The target is a DUF503 domain-containing protein from Gemmatimonadota.

Target sequence: MVVLVSELQLHFPEAQSLKQKRQILSSVKDRLHQRFHLSVAEVDHQDLWKRSTLALAMVSNDGRHADEVMSKAIHFVEQDLRLHVLSVDMEER

Starting minibinder sequence: SEREEKIMSILLRALKANIEEAKELGLEVTIGYNKRTGTFYPVIEYVNHEVPDTEENRMKRQQVADGIKQLLEAINIIAKKMAQ

Backbone model:
Amino acid sequence: MVVLVSELQLHFPEAQSLKQKRQILSSVKDRLHQRFHLSVAEVDHQDLWKRSTLALAMVSNDGRHADEVMSKAIHFVEQDLRLHVLSVDMEER
Amino acid sequence: SEREEKIMSILLRALKANIEEAKELGLEVTIGYNKRTGTFYPVIEYVNHEVPDTEENRMKRQQVADGIKQLLEAINIIAKKMAQ
Repeated sequence: MVVLVSELQLHFPEAQSLKQKRQILSSVKDRLHQRFHLSVAEVDHQDLWKRSTLALAMVSNDGRHADEVMSKAIHFVEQDLRLHVLSVDMEER
Repeated sequence: SEREEKIMSILLRALKANIEEAKELGLEVTIGYNKRTGTFYPVIEYVNHEVPDTEENRMKRQQVADGIKQLLEAINIIAKKMAQ
């Protein structure tokens, strides 16, 4: 069994309120869970309108499959026009 | 190791955030410990029925419950590896 985690540093250039950021994040989190079965949480910058740190986590018995799932999930987030992914930090054990 | 400690830190913060979301959806989350297996496990109950029981809320409750279960599974795996 392996654990894979990623931290995504996000920027929301057009968000005009904390509520608007949270609506975008809720949509992204729901889709990540539904499509990729990931555990997802905002873990930093919860009070900033234009920033967020989003944690993605999964458990798998197949490290190659887990890497593929996580990579696809990150690309899915990168395709969202309402945000920019500033950086990705990934760890596996 | 430093890697394991970093992963554990991320998992614990993610777990805390998911437990807070669960409470907003009407769930109560209790963490139990099974001495035979040496593992933590979640007990998740829908207790605050003043939170509307809409189809959307049922879906969100299931999603956050699944996330909490997976995060605890990950925490157990990393904790076991850290003990080696």

Every structure and outcome described here is a computed prediction rather than a measurement.

## Trial 1: N18F + E73Y

With N18F + E73Y, the binder is predicted to bind more loosely than the starting design, which remains the incumbent. In the binder's first helix, N18 hydrogen-bonds to the backbone of target V40, whereas phenylalanine can only pack against V40 and A41. In the second helix, Y73 keeps the contact with target V59 and adds M1. Salt bridges to target K29 and D30 and a hydrogen bond to S39 disappear. The polar losses may outweigh the added packing, though neither replacement is tested alone.

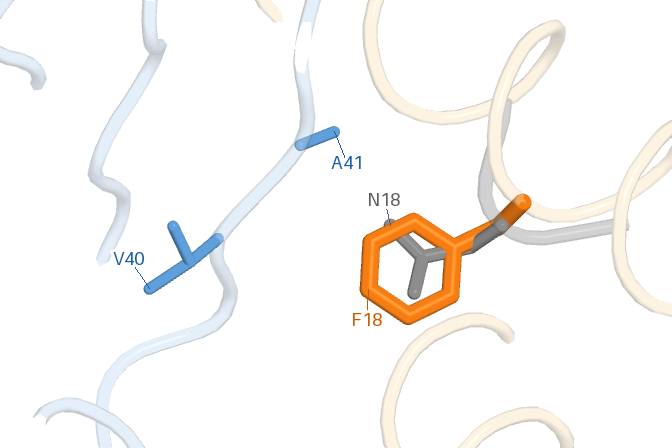
N18F beside target V40 and A41, with the old side chain gray, the new one orange and target residues blue. Dashes in these pictures mark polar contacts in a single prediction; some don't hold up in repeat predictions, and the text doesn't count them.

## Trial 2: E4D + Q63M

After E4D + Q63M, the predicted affinity is higher, and this design becomes the incumbent. Binder D4, though shorter than glutamate, keeps the salt bridge to target R93. Binder Q63 lies against H33 on the target's helix, and the flexible, nonpolar methionine also reaches D30. That broader contact may help, but the credit belongs to the pair.

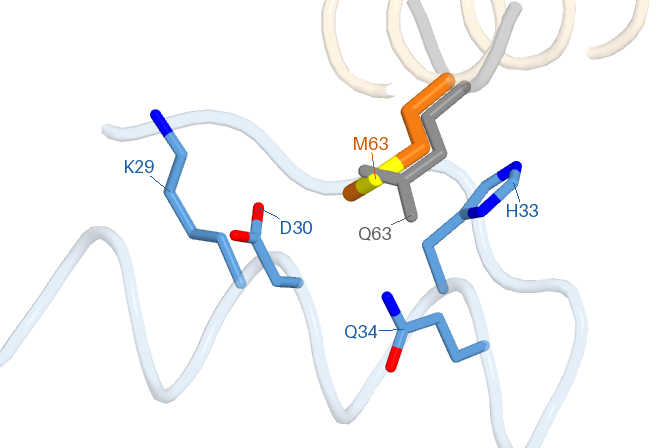
Q63M with target K29, D30, H33 and Q34.

## Trial 3: M59G

The binder carrying M59G is expected to match the incumbent, and is not kept. M59, in the second helix, only grazes target Q34, and glycine makes no lasting contact. Binder K60 also loses its bonds to target S26 and D30, suggesting that this edge of the interface has some slack.

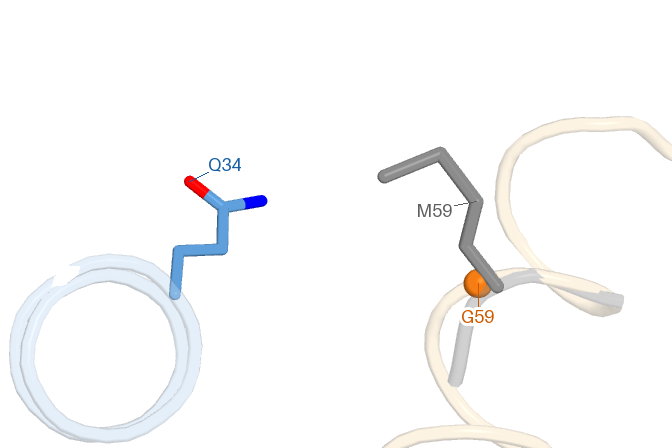
M59G near target Q34.

## Trial 4: I10K

The I10K replacement seems to hurt predicted binding greatly. I10, in the first helix, rests on target V5 and E7. Lysine forms salt bridges with target E7 and D89, but binder K6 loses its own bridge to D89, R13 leaves target V43, and N18 loses target V40. The new charge probably competes with its basic neighbors while covering the valine less well.

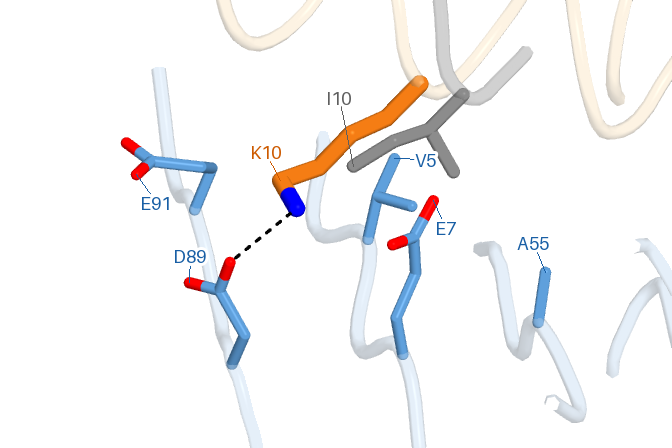
I10K among target V5, E7, D89 and E91.

## Trial 5: I10F

I10F leaves the binder's modelled hold looser than the incumbent's. The ring keeps target V5 and E7 and reaches S6, A55 and L56. However, binder R13 and N18 lose the same contacts as before, and binder Q70 loses its hydrogen bond to target S39. Being nonpolar is apparently not enough, as the larger ring may shift the helix.

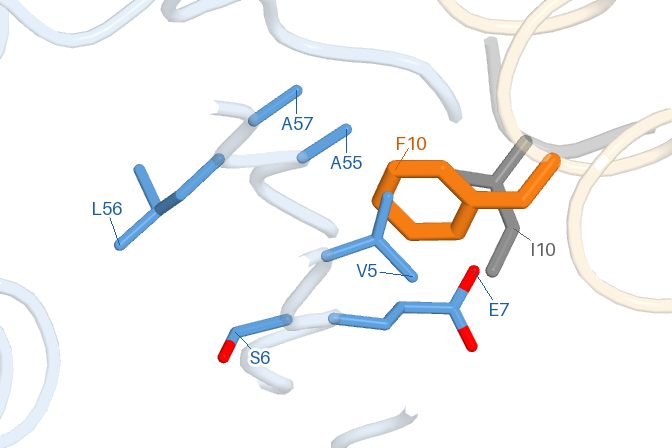
I10F with target V5, S6, E7, A55 and L56.

## Trial 6: L11F + E21G + M59L

With L11F + E21G + M59L, predicted binding is far looser. In the incumbent, binder L11 contacts target V5, binder E21 pairs with target K29, and M59 is peripheral. The variant cannot be placed reliably on the target, so its contacts offer no explanation. Crowding at position 11 and a glycine that removes a charge and may weaken the helix are both plausible causes.

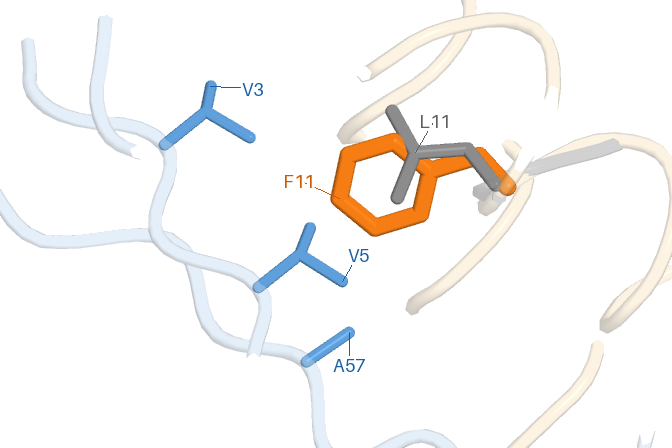
L11F near target V3, V5 and A57.

## Trial 7: I10R

After I10R, the computed affinity is much lower. Arginine keeps isoleucine's partners, forms salt bridges with target E7 and D89, and hydrogen-bonds to the D89 backbone. Yet binder R13, N18 and Q70 lose the same contacts as with phenylalanine. All three alternatives at position 10 disturb R13 and N18, suggesting that compact isoleucine lets the helix seat properly, with a positive charge here adding to the cost.

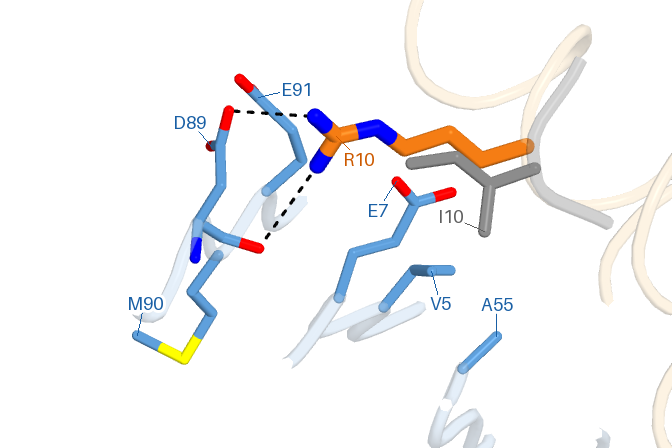
I10R with target V5, E7, D89 and E91.

## Trial 8: M63H

The binder carrying M63H is predicted to bind about as well as the incumbent, so methionine stays. Histidine preserves the packing on target D30 and H33, adds Q34 and hydrogen-bonds to D30. A polar ring seems acceptable here, though the extra bond may merely replace one made with water.

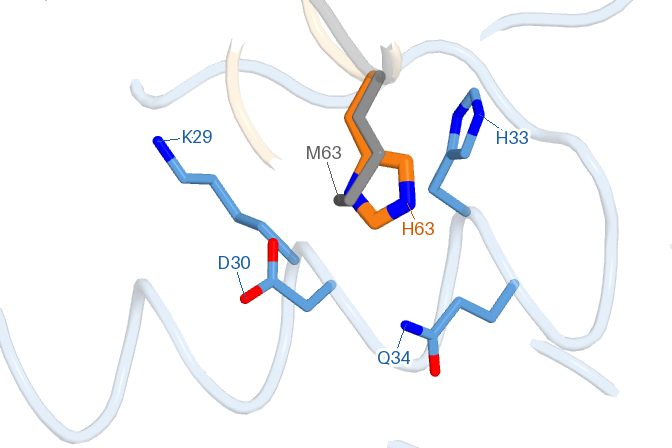
M63H beside target D30, H33 and Q34.

## Trial 9: A14M

The A14M replacement seems to help predicted binding, and is carried forward. A14, in the first helix, hardly reaches target A41, V43 and A55. Methionine spreads across two target strands, contacting S39, V40 and A41 on one and A55, L56 and A57 on the other. The small target side chains likely leave a hollow that a long, pliable, nonpolar residue can fill.

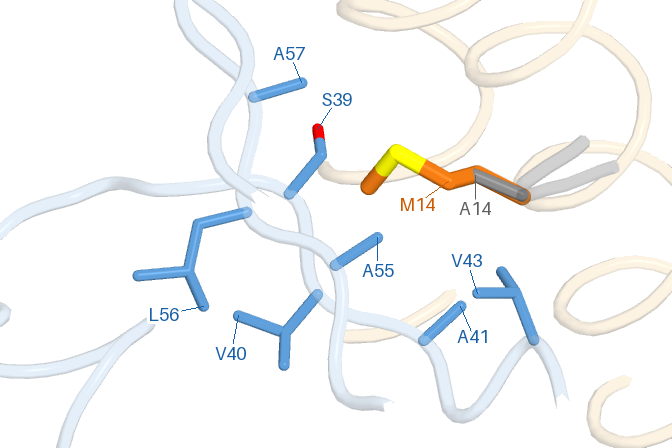
A14M with target S39, V40, A41, A55, L56 and A57.

## Trial 10: G67S

G67S leaves the modelled hold tighter, giving a new incumbent. In the second helix, G67 hydrogen-bonds through its backbone to target S39. Serine retains that bond and also packs against S39. It plausibly closes a small gap, and may steady the helix by being less flexible than glycine.

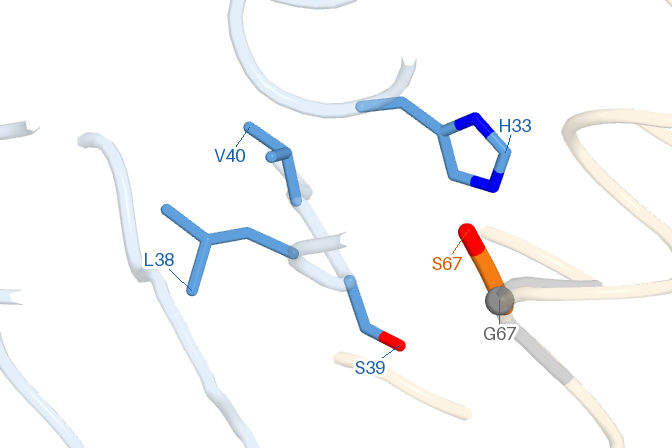
G67S with target H33, L38, S39 and V40.

## Trial 11: M63N + Q70F + I78Y

With M63N + Q70F + I78Y, the binder is expected to bind far more loosely. All three lie in the second helix. Q70 hydrogen-bonds to target S39 and the backbones of H37 and V59, which phenylalanine cannot do, and the ring scarcely meets them. N63 gains hydrogen bonds to target H33 but gives up D30 and Q34, while Y78 keeps target R93 but loses V3. Losing the glutamine's network is a likely cause, although it is not isolated.

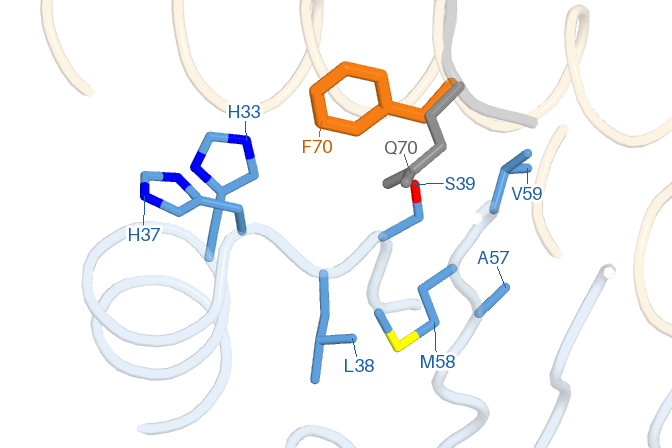
Q70F near target H37, S39, M58 and V59.

## Trial 12: H49K

After H49K, the predicted affinity is about the same, and the incumbent stands. Position 49 lies in a binder loop, where neither residue makes lasting contact with the target, so the added charge has no evident partner.

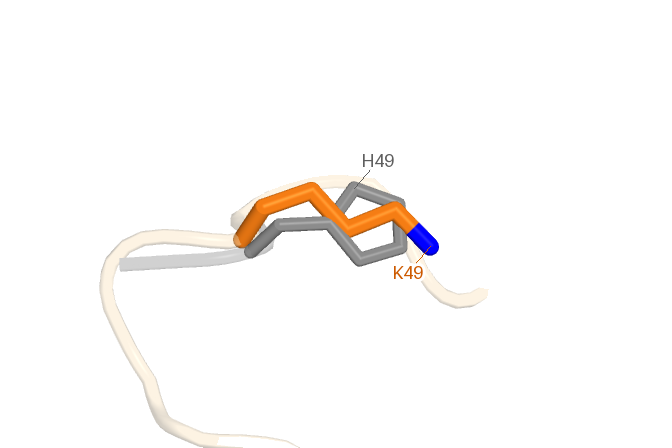
H49K, with no target residue close enough to draw.

## Trial 13: N34D

The binder carrying N34D matches the incumbent in predicted binding and is set aside. Neither the amide nor the acid on this first binder strand engages the target steadily. A hydrogen bond from binder R3 to the target E92 backbone disappears at no apparent cost.

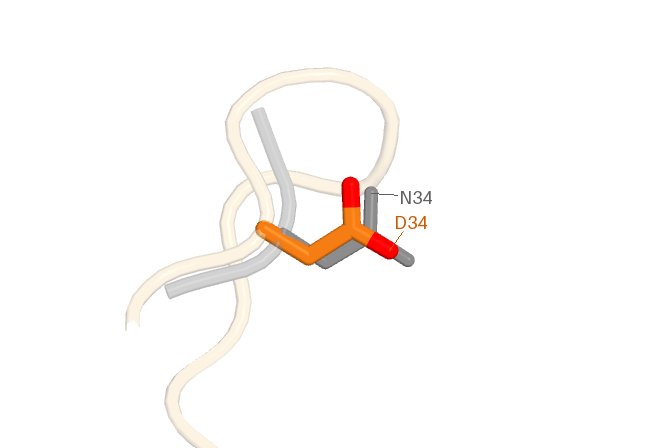
N34D, with no target residue within drawing range.

## Trial 14: R3K

The R3K replacement seems to do little to predicted binding, so arginine is retained. At the start of the binder's first helix, either basic residue hydrogen-bonds to the backbone of target E92, a role that apparently does not need arginine's larger head.

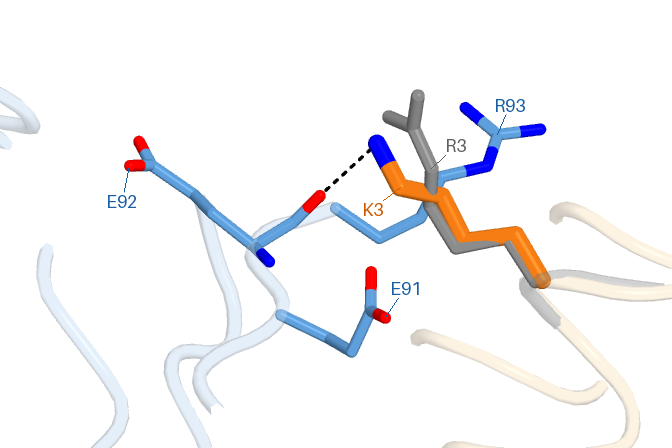
R3K beside target E91, E92 and R93.

## Trial 15: K35E + T39N + M59R

K35E + T39N + M59R leaves the computed hold tighter, and all three pass into the incumbent. Binder positions 35, in a loop, and 39, in the second strand, make no steady target contact before or after. R59 trades methionine's glancing contact with target Q34 for a salt bridge to D30, while binder K60 loses D30 and S26. Binder D66 gains a hydrogen bond to target H33, and binder R3 now packs on target R93. Arginine may be better placed than K60 to meet the acid, but the remote replacements could also contribute.

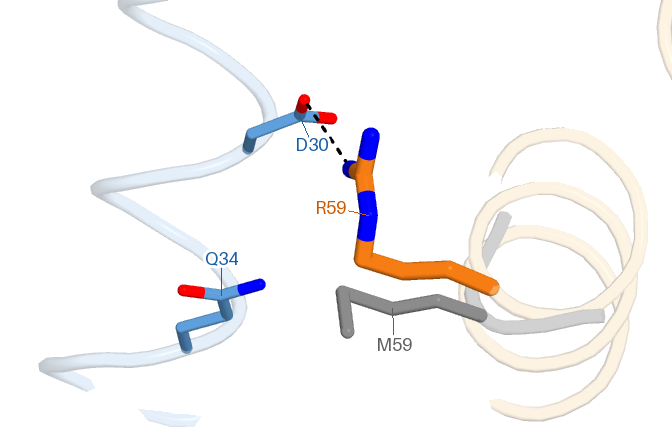
M59R with target D30 and Q34.

## Trial 16: I78V

With I78V, predicted binding is on par with the incumbent, which keeps isoleucine. The shorter valine still covers target V3 but no longer reaches R93. Since tyrosine lost V3 in a much poorer variant, V3 may be the more useful partner, though that variant had other replacements.

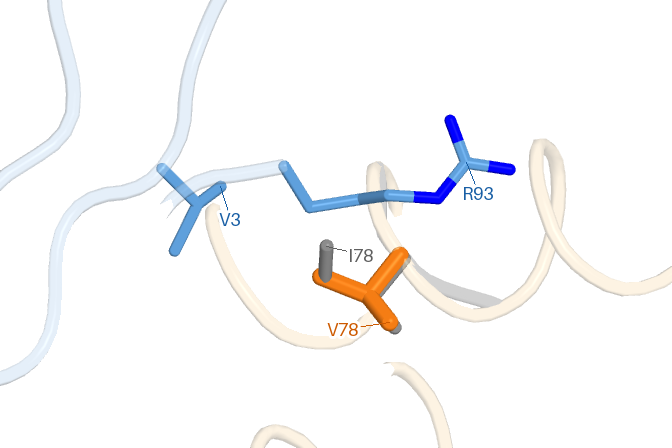
I78V with target V3 and R93.

## Trial 17: I7L + M14Q + E73Y

After I7L + M14Q + E73Y, the expected affinity is much lower, and the variant is dropped. Binder Q14 hydrogen-bonds to the target L56 backbone but retains only A55 from methionine's broad packing. Binder L7 exchanges target E91 for V3, Y73 again adds target M1, and binder N18 loses target V40. A polar amide in the hollow is a likely liability, consistent with the gain from A14M, but the other replacements may share responsibility.

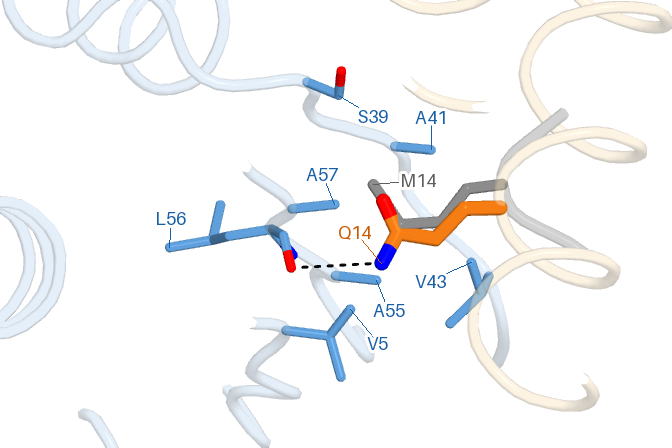
M14Q with target S39, A41, A55, L56 and A57.

## What the target wants

The best design is that of trial 15, predicted to bind far better than the start. It carries E4D + A14M + K35E + T39N + M59R + Q63M + G67S.

Final sequence: SERDEKIMSILLRMLKANIEEAKELGLEVTIGYNERTGNFYPVIEYVNHEVPDTEENRRKRQMVADSIKQLLEAINIIAKKMAQ

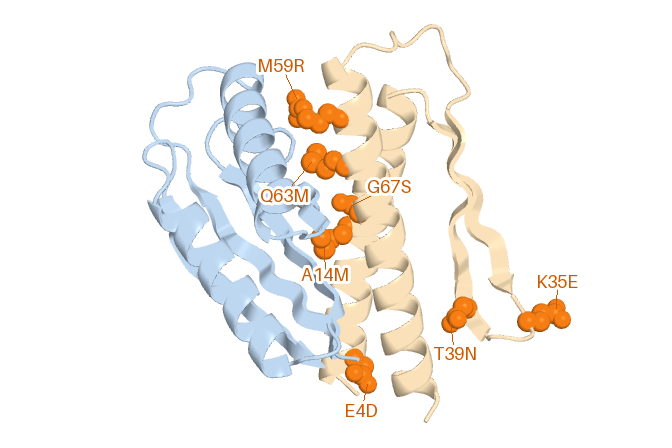
The final complex, with the target pale blue, the binder pale orange and side chains that differ from the start as orange spheres.

The predictions favor two helices covering the target's strands with well-fitted nonpolar side chains. Binder I7, I10 and L11 gather around target V5, while A74, I77 and a branched aliphatic residue at 78 cover target V3. The clearest individual gains come from methionine at binder position 14, between the strands bearing target A41 and A57, and a small serine at 67 against target S39.

Around this core, the favored designs keep the amides of binder N18 and Q70 bonded to the target backbone. Binder D4, K6, R13, E21 and R59 complement target R93, D89 and E91, E7, K29 and D30, respectively. Binder position 63 accepts methionine or histidine, and position 3 either arginine or lysine.

The predictions disfavor a ring or a long basic side chain at binder position 10, even when it adds contacts. Less certainly, because they appear only in combinations, they argue against aromatic rings at 11, 18, 70, 73 and 78, glycine at 21 and glutamine at 14.